The target was a toxin from Alphaproteobacteria, or possibly one domain of it. The site was made mostly of two loop regions, bordered by helix and strand residues, and the binder was an antibody Fv.

Target sequence: MTIRLSGQAKSDLEEIRTYTVETWGRDQWLVYYRQLVTAFERITGDPDAGRDRSLFVPGMRSVNCQRHVIFYKRLDAADGAAVILRIVHQRRNMPALVYYEDLDGG

Starting design: VH: QVQLVQSGAEVKKPGASVKVSCKASGYNFLESSYEWVRQAPRQGLEWMGEIAPRRGLSRLNQKFKDRVTMTRDTSTSTVYMELSSLRSEDTAVYYCARTAGTTFDTYWGQGTLVTVSS VL: DIVMTQTPLSLSVTPGQPASISCRSSQSLVNSFGVTNLYWYLHKPGQPPQLLIYEGSNRASGVPDRFSGSGSGTDFTLKISRVEAEDVGVYYCMQDAQYPNTFGGGTKVEIK

In silico complex, binder last:
Amino acid sequence: MTIRLSGQAKSDLEEIRTYTVETWGRDQWLVYYRQLVTAFERITGDPDAGRDRSLFVPGMRSVNCQRHVIFYKRLDAADGAAVILRIVHQRRNMPALVYYEDLDGG
Amino acid sequence: QVQLVQSGAEVKKPGASVKVSCKASGYNFLESSYEWVRQAPRQGLEWMGEIAPRRGLSRLNQKFKDRVTMTRDTSTSTVYMELSSLRSEDTAVYYCARTAGTTFDTYWGQGTLVTVSS
Amino acid sequence: DIVMTQTPLSLSVTPGQPASISCRSSQSLVNSFGVTNLYWYLHKPGQPPQLLIYEGSNRASGVPDRFSGSGSGTDFTLKISRVEAEDVGVYYCMQDAQYPNTFGGGTKVEIK
Repeated sequence: MTIRLSGQAKSDLEEIRTYTVETWGRDQWLVYYRQLVTAFERITGDPDAGRDRSLFVPGMRSVNCQRHVIFYKRLDAADGAAVILRIVHQRRNMPALVYYEDLDGG
Repeated sequence: QVQLVQSGAEVKKPGASVKVSCKASGYNFLESSYEWVRQAPRQGLEWMGEIAPRRGLSRLNQKFKDRVTMTRDTSTSTVYMELSSLRSEDTAVYYCARTAGTTFDTYWGQGTLVTVSS
Repeated sequence: DIVMTQTPLSLSVTPGQPASISCRSSQSLVNSFGVTNLYWYLHKPGQPPQLLIYEGSNRASGVPDRFSGSGSGTDFTLKISRVEAEDVGVYYCMQDAQYPNTFGGGTKVEIK
């Protein structure tokens, strides 16, 4: 089973890395990154366990990882792959961030 | 500050319908979801459903089946709950609440008393 | 539907003494990520309900640290270390592990 990151999720991850390295150093970032990867692996192992967010984006679910929330969606492919849509800080208004960025072409 | 202001108390006869409004302010209306909870006299809290205003999608407690509808008006930042075919047991205080997914902050409206009597 | 059973139905507490409220669910509220889908609310007379505890043990913003939540699986407890007059009201547990969301029957807390 494969996990993929959206372009927006890759950007989110880079922002988290930059902030964490600048604030607490590289060692703390590596610890946090492993926790995120563990959460991604749990999503692929049980993609239906996350909190149902389908009222915002059809098929979307979320899980918490430390200070962040991981938004994801199952793909309809036979391999059961999942796409990480966003990784946002838990104190942000996260549904709007996912929804608006999906719609905003500029 | 987030505020939810509900419409005023209503008195209805059995068989009628009621539509309760909940106007949101203080945050972008489309960035949240809204739940409806009621409490009948001398009873506990009962979840009725939720609506996400951006797409107008709702999830309803099957106990109410086709009697409950949840809608919104994005131009006025207002969500609505309509309960039809009213019975005396629908007498309750109806609350709306804002849920922003994973935020720690949950905000409630002041409640709307709906009385169903002959 | 997940049934939520609260005990006791009421408590009469001397100010400054501890109080403990139990909530039991008909099935586990803990998902495979270890998240507990259990919440505690306080409904004071004349006010809307207010969230006290989310995800089993986390205090909501502005909630005093005399409130604590604990438990796992199907058995959960809300504790008030020193009850104050402002704590009077009905306490509810609620689950959002499975739709429809359901509340416990409530526990009324009064001051002696």

Nothing was measured in the laboratory: every structure and outcome here was a computed prediction. Numbering runs sequentially along each chain. Antibody residues are marked VH or VL, and all others belong to the toxin.

In the starting model, VL gathered around the toxin's Arg51 and reached the helix at Arg42 and Ile43. VH covered Leu55 and Phe56 and met the other loop around Met94. Each step mutated the best design so far, called the parent sequence.

## Step 1: VH positions 59 and 101

The first step put serine in place of VH Arg59 and glutamine in place of VH Gly101. The arginine had formed a salt bridge with Asp52, hydrogen-bonded to Ser54 and rested against Leu55, while the glycine had only grazed Arg53.

The pair was a predicted loss for binding, and the parent sequence stayed. The variant could not be placed reliably on the toxin, so there were no new contacts to interpret.

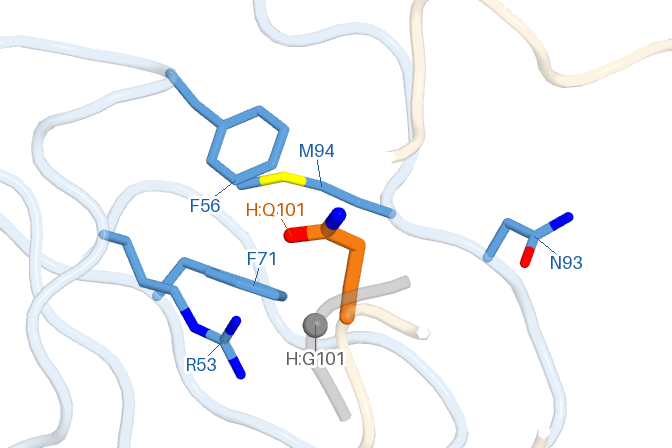
Glutamine (orange) in place of VH Gly101 (gray), with the toxin's Arg53, Phe56, Phe71 and Met94 in blue. The close-ups each come from a single predicted structure, whose polar contacts are dashed; only those that persist from model to model count as bonds in the text.

## Step 2: VH positions 101 and 103, VL position 37

Leucine went in place of VH Gly101, asparagine in place of VH Thr103, and tyrosine in place of VL Asn37. The old residues had, respectively, brushed Arg53, brushed Gln90 and hydrogen-bonded to Arg51.

Modelled binding showed a gain over the parent sequence, and all three mutations were carried forward. The leucine made a backbone hydrogen bond with Arg53 and packed against it, Phe56, Phe71 and Met94. The new asparagine bonded to the Gln90 backbone, and the tyrosine lay against Arg51 while bonding to the Ala49 backbone. Filling a hydrophobic space that glycine left empty plausibly helped, though the credit could not be divided.

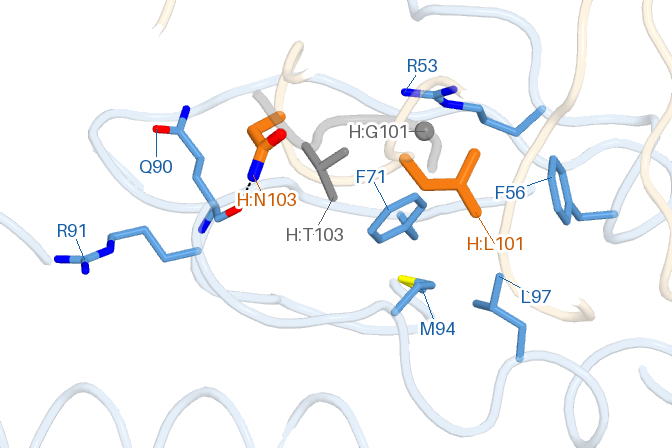
Leucine in place of VH Gly101 and asparagine in place of VH Thr103, with the toxin's Arg53, Phe56, Phe71 and Gln90.

## Step 3: VH positions 98 and 102, VL position 32

This step put histidine in place of VH Arg98, glutamine in place of VH Thr102, and lysine in place of VL Ser32. The arginine had skimmed Asn93, and the serine had hydrogen-bonded to Asp46. The threonine had touched Phe71, Val88, Gln90 and Met94, bonding to the backbone at Gln90 and Arg92.

No effect on affinity was expected, and the mutations were dropped. Histidine made no lasting contact, glutamine kept only the Arg92 bond and the packing with Gln90 and Met94, and lysine leaned on Asp46. The thinner contacts did not explain the even result.

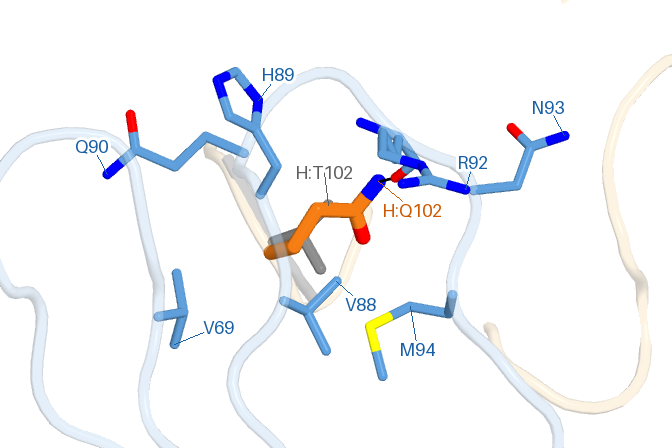
Glutamine in place of VH Thr102, with the toxin's Val88, Gln90, Arg92 and Met94.

## Step 4: VH position 54

Leucine was tried in place of VH Arg54, which had rested against Val98.

The mutation was a predicted gain for binding and joined the parent sequence. The leucine packed against Phe56 and Glu101. Nearby, VH Leu101 traded Met94 for Leu97, and VH Glu31 picked up Met94. A compact nonpolar side chain probably suited the ring of Phe56 better than a long charged one, which is costly to take out of water.

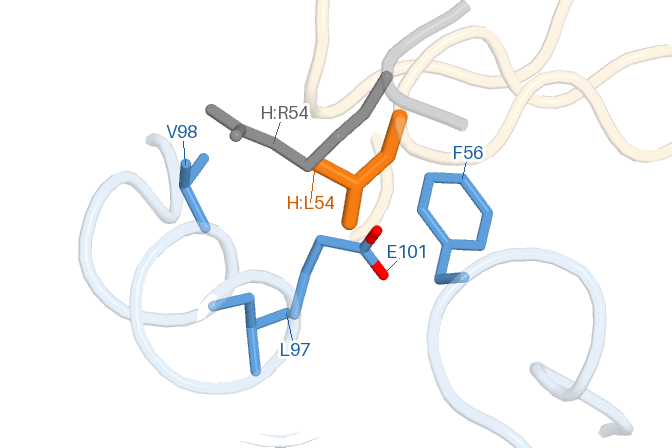
Leucine in place of VH Arg54, with the toxin's Phe56, Leu97, Val98 and Glu101.

## Step 5: VL positions 31 and 33

Aspartate went in place of VL Asn31, which had hydrogen-bonded to the Ala49 backbone, and leucine in place of VL Phe33, which had lain against Arg42, Asp46, Ala49 and Val63.

Computed binding improved on the parent sequence, and both mutations were kept. The aspartate bonded to the Gly50 backbone. The leucine settled among Arg42, Ile43, Ala49 and Val63, with a backbone hydrogen bond to Arg42, and VL Tyr37 gained bonds to the backbone at Gly50 and Arg51. Together, the mutations seemed to seat this loop, CDR-L1, more snugly.

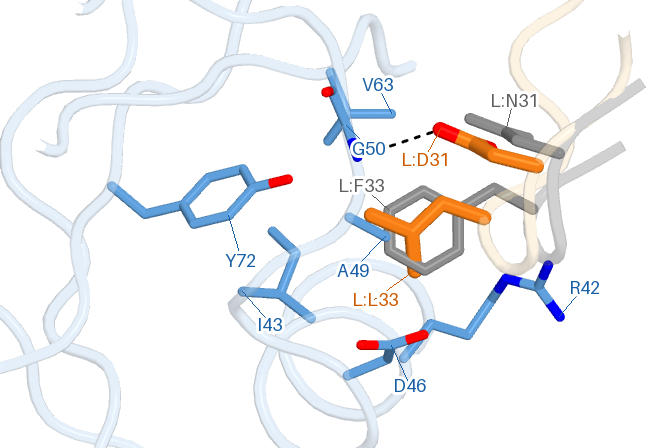
Aspartate in place of VL Asn31 and leucine in place of VL Phe33, with the toxin's Arg42, Ile43, Gly50 and Val63.

## Step 6: VH position 27

Glutamine was put in place of VH Tyr27, which had made only glancing contact with Asn93.

The expected effect on affinity was nil, and the parent sequence stood. Glutamine found no stable partner on the toxin, suggesting that this peripheral position had little to lose.

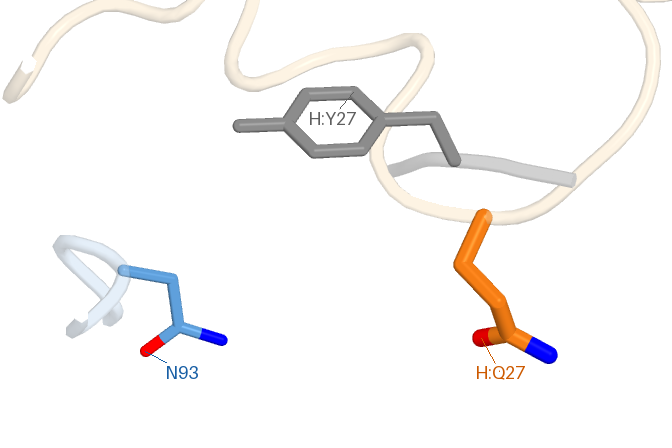
Glutamine in place of VH Tyr27, with the toxin's Asn93.

## Step 7: VH position 58

Lysine went in place of VH Ser58, which had just reached Leu55.

The mutation was predicted to be binding-neutral and was not kept. Lysine touched Leu55 just as lightly, so its extra length and charge probably lay in solvent.

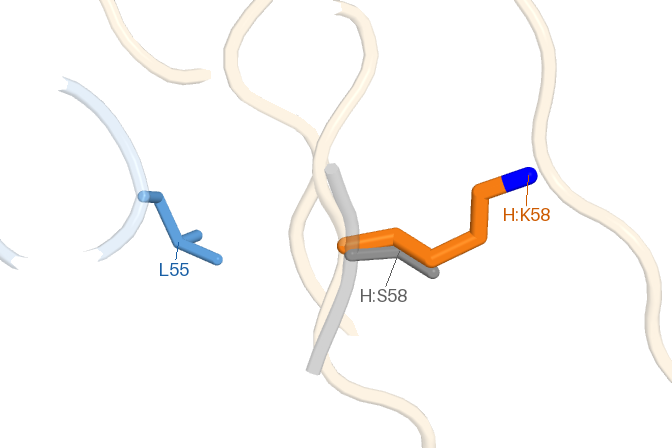
Lysine in place of VH Ser58, with the toxin's Leu55.

## Step 8: VL position 33

Tyrosine was tried in place of VL Leu33, which had contacted Arg42, Ile43, Ala49 and Val63 and made a backbone hydrogen bond with Arg42.

Modelled binding showed a large loss relative to the parent sequence, so leucine stayed. Tyrosine bonded to the backbone at Arg42 and Asp46 and packed broadly, but missed Ile43. VL Asp31 lost its bond to Gly50 and VL Tyr37 its bond to Arg51, although VH Arg55 gained a salt bridge with Glu101. The larger, polar-tipped ring likely made its own contacts at the expense of its neighbours' fit.

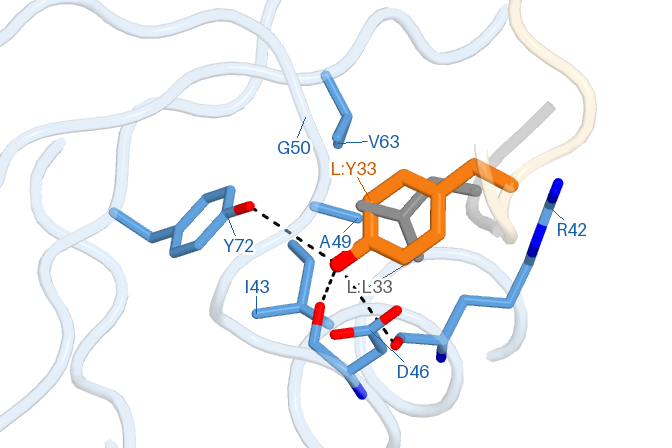
Tyrosine in place of VL Leu33, with the toxin's Arg42, Ile43, Asp46 and Val63.

## Step 9: VL position 39

Lysine was put in place of VL Tyr39, a hydrogen-bond partner of Arg51.

No change in affinity was predicted, and the tyrosine was retained. Lysine had no persistent contact with the toxin. The lost bond appeared dispensable, perhaps because VL Glu55 and VL Asp96 already held Arg51 through salt bridges.

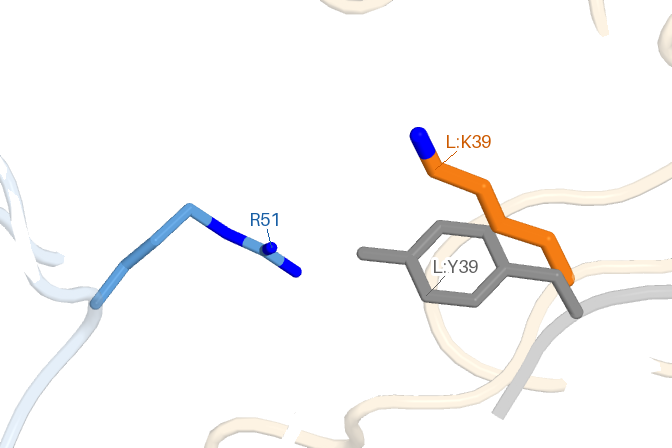
Lysine in place of VL Tyr39, with the toxin's Arg51.

## Step 10: VH position 31, VL position 37

Aspartate went in place of VH Glu31, and asparagine in place of VL Tyr37. The glutamate had packed against Met94 and Pro95. The tyrosine had covered Arg51 and bonded to the backbone there and at Gly50.

The pair was a computed loss for binding and was discarded. Aspartate bonded to the Met94 backbone, asparagine scarcely reached Arg51, and VL Leu33 slipped off Ile43. Both shorter side chains gave up packing, which new contacts from VH Arg55 to Val98 and Glu101 apparently could not repay.

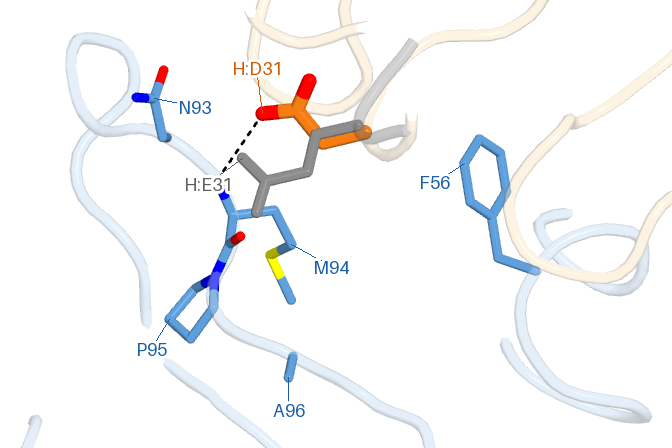
Aspartate in place of VH Glu31, with the toxin's Asn93, Met94 and Pro95.

## Step 11: VH position 54, VL positions 33 and 35

This step put arginine in place of VH Leu54, phenylalanine in place of VL Leu33, and serine in place of VL Val35. The VH leucine had touched Phe56 and Leu97, the VL leucine had occupied the patch around Ile43, and the valine had skimmed Gly50, Arg51 and Val63.

Predicted binding fell far below that of the parent sequence, which was kept. Arginine met Val98 and formed a salt bridge with Glu101, phenylalanine held the patch without the backbone bond to Arg42, and serine grazed Asn64. The bonds from VL Asp31 to Gly50 and VL Ser32 to Asp46 vanished. Undoing two earlier mutations was the likely cause, though the serine could have contributed.

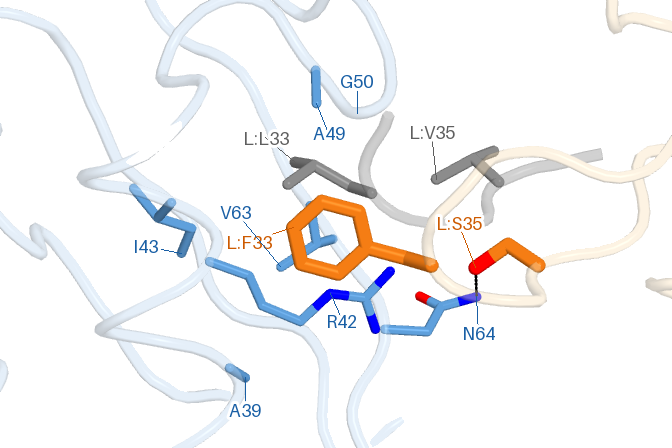
Phenylalanine in place of VL Leu33 and serine in place of VL Val35, with the toxin's Arg42, Ile43, Val63 and Asn64.

## Step 12: VH positions 58, 59 and 101

Glycine went in place of VH Ser58, serine in place of VH Arg59, and phenylalanine in place of VH Leu101. The old serine had brushed Leu55, the arginine had engaged Asp52, Ser54 and Leu55, and the leucine had sat among Arg53, Phe56, Phe71 and Leu97.

The expected effect on affinity was strongly detrimental, and nothing was carried forward. The glycine and new serine only grazed Leu55. Phenylalanine reached Met60 and Met94 but stopped packing against Arg53, and VH Ser33 lost Phe56. The missing salt bridge, crowding by the ring, or both may have been responsible.

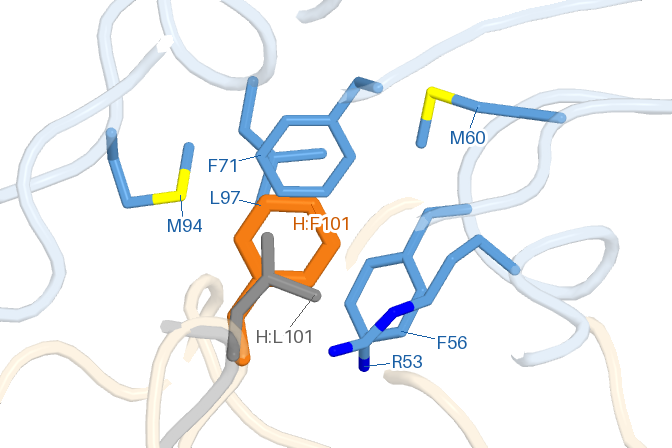
Phenylalanine in place of VH Leu101, with the toxin's Arg53, Phe56, Met60 and Phe71.

## Step 13: VH position 50, VL position 96

Aspartate was put in place of VH Glu50, which had leaned on Leu55, and glutamate in place of VL Asp96, which had paired with Arg51.

The exchange was binding-neutral in the model, leaving the parent sequence unchanged. The salt bridge to Arg51 survived, while contact with Leu55 faded and other contacts shifted in both directions. Preserving both charges probably made the altered lengths tolerable.

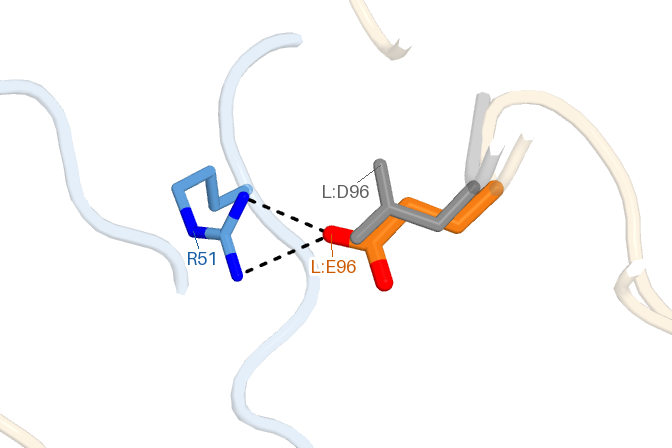
Glutamate in place of VL Asp96, with the toxin's Arg51.

## Step 14: VL position 31

Serine was tried in place of VL Asp31, which had hydrogen-bonded to the Gly50 backbone.

Computed binding showed a large loss against the parent sequence, and aspartate stayed. Serine merely brushed Ala49. VL Tyr37 also lost its Gly50 bond, VL Leu33 lost Ile43, and VH Leu54 lost Leu97. Such spread from a single mutation suggested that the aspartate anchored its loop in a way the shorter, uncharged serine could not.

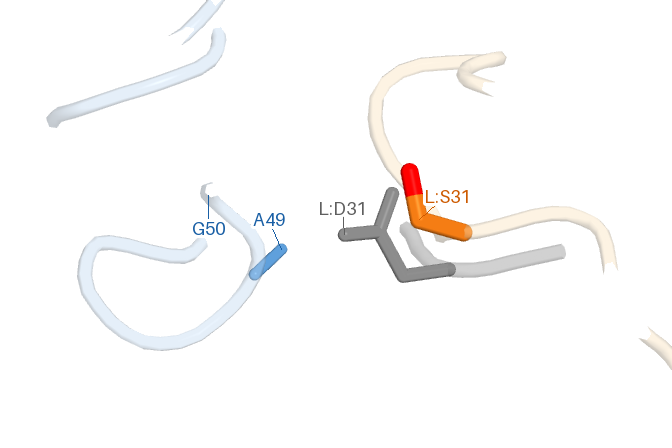
Serine in place of VL Asp31, with the toxin's Ala49 and Gly50.

## Step 15: VH position 59

Leucine went in place of VH Arg59, the partner of Asp52, Ser54 and Leu55.

The predicted effect on affinity was detrimental, so arginine remained. Leucine still packed against Leu55 but could supply neither the salt bridge nor the hydrogen bond. Those polar contacts therefore seemed to matter, consistent with both earlier variants that carried serine here.

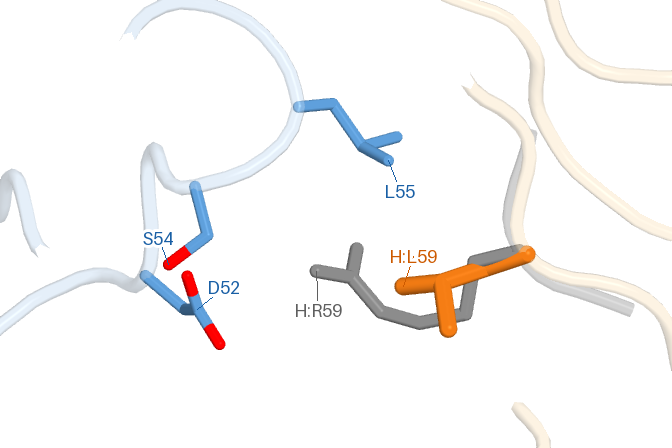
Leucine in place of VH Arg59, with the toxin's Asp52, Ser54 and Leu55.

## Step 16: VH positions 31 and 55, VL position 31

This step put tyrosine in place of VH Glu31, methionine in place of VH Arg55, and alanine in place of VL Asp31. The glutamate had touched Met94 and Pro95, the arginine Pro58 and the Phe56 backbone, and the aspartate the Gly50 backbone.

The combination was a large predicted loss for binding and was set aside. Tyrosine spread over Met94, Ala96 and Leu97, and methionine over Phe56, Val57 and Pro58. Alanine held no steady contact, VL Leu33 lost its Arg42 bond, and VH Leu54 and VH Leu101 both left Leu97. Step 14 made the missing aspartate a likely contributor, without clearing the other mutations.

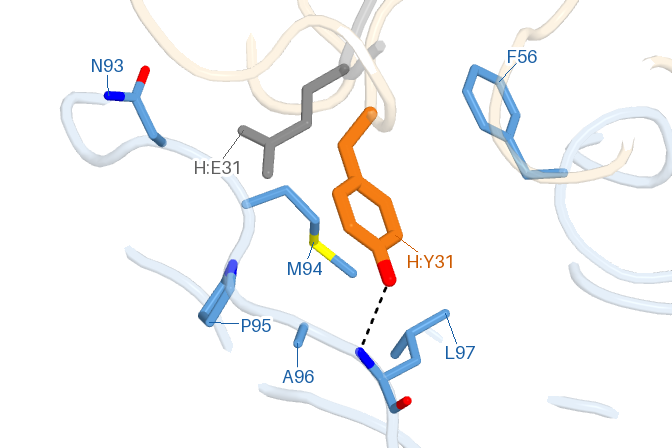
Tyrosine in place of VH Glu31, with the toxin's Met94, Pro95, Ala96 and Leu97.

## Step 17: VL positions 32 and 37

Threonine went in place of VL Ser32, which had bonded to Asp46, and lysine in place of VL Tyr37, which had engaged Gly50 and Arg51.

Modelled binding was weaker than for the parent sequence, and neither mutation was kept. Threonine preserved the Asp46 bond. Lysine still bonded to the Gly50 backbone, but left Arg51 and brought its positive charge close to Arg61. Repulsion and lost ring packing offered a plausible explanation, although lysine was not tested alone.

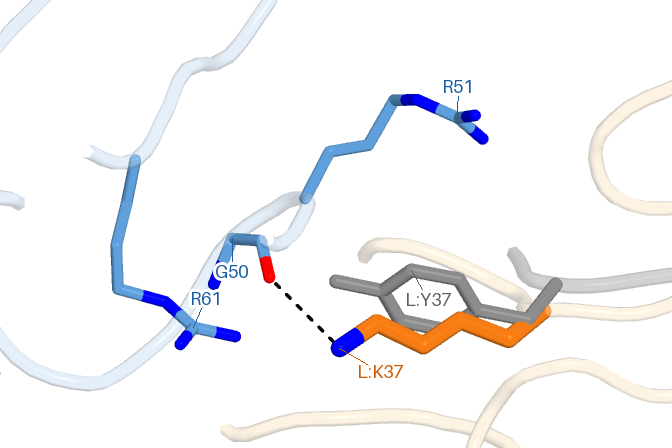
Lysine in place of VL Tyr37, with the toxin's Gly50, Arg51 and Arg61.

## Step 18: VH position 58

Phenylalanine was put in place of VH Ser58, which had lightly touched Leu55.

No effect on affinity was expected, and serine stayed. The ring made equally faint contact, and VH Leu54 lost Leu97 at no evident cost. As with lysine, the side chain probably pointed away from the toxin.

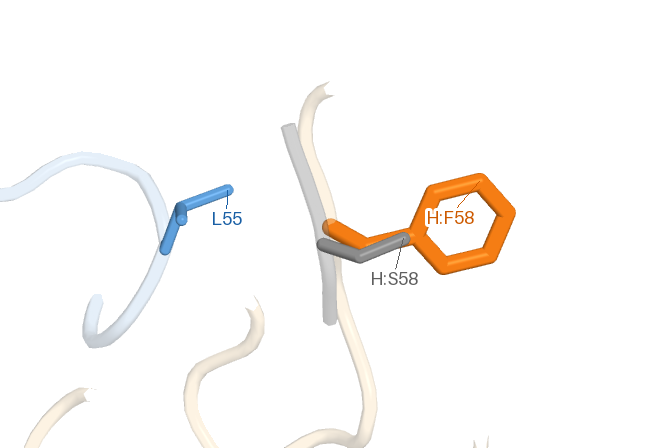
Phenylalanine in place of VH Ser58, with the toxin's Leu55.

## The final design and what the toxin wanted

The best design was the parent sequence established in step 5, predicted to bind far better than the start. It carried VH Leu54, VH Leu101, VH Asn103, VL Asp31, VL Leu33 and VL Tyr37.

Final design: VH: QVQLVQSGAEVKKPGASVKVSCKASGYNFLESSYEWVRQAPRQGLEWMGEIAPLRGLSRLNQKFKDRVTMTRDTSTSTVYMELSSLRSEDTAVYYCARTALTNFDTYWGQGTLVTVSS VL: DIVMTQTPLSLSVTPGQPASISCRSSQSLVDSLGVTYLYWYLHKPGQPPQLLIYEGSNRASGVPDRFSGSGSGTDFTLKISRVEAEDVGVYYCMQDAQYPNTFGGGTKVEIK

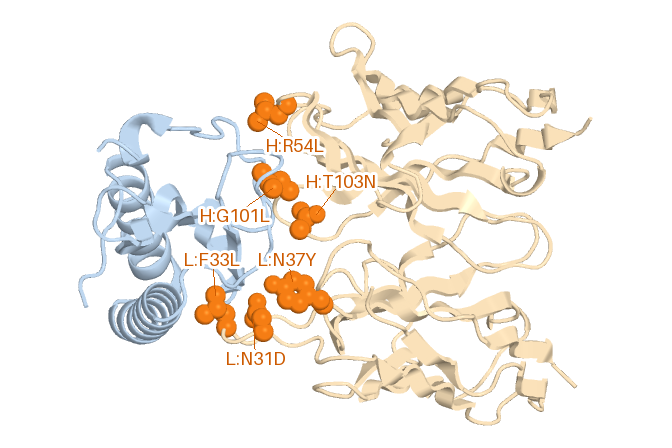
The whole final complex, with the toxin pale blue, the antibody pale orange and side chains that differ from the start as orange spheres.

On VH, the predictions favored leucines at positions 54 and 101, against the hydrophobic surface formed by the toxin's Phe56, Phe71 and Leu97, and arginine at position 59 to engage Asp52 and Ser54. VH Asn103 added a bond to the toxin's backbone, though neither it nor VH Leu101 was tested alone.

On VL, they favored aspartate at position 31 for the Gly50 backbone, leucine at 33 for the patch around Ile43, and, on evidence from combined mutations, tyrosine at 37 against Arg51. Acidic side chains at VL positions 55 and 96 paired with that same arginine. VH positions 27 and 58 and VL position 39 tolerated the substitutions tried but gained nothing.

The predictions disfavored a small neutral residue at VL 31, a bulky ring such as tyrosine at VL 33, arginine at VH 54, removal of the arginine at VH 59 and, probably, a positive charge at VL 37. Above all, they argued against adding contacts at the expense of the hydrogen bonds that held CDR-L1 to the toxin's backbone.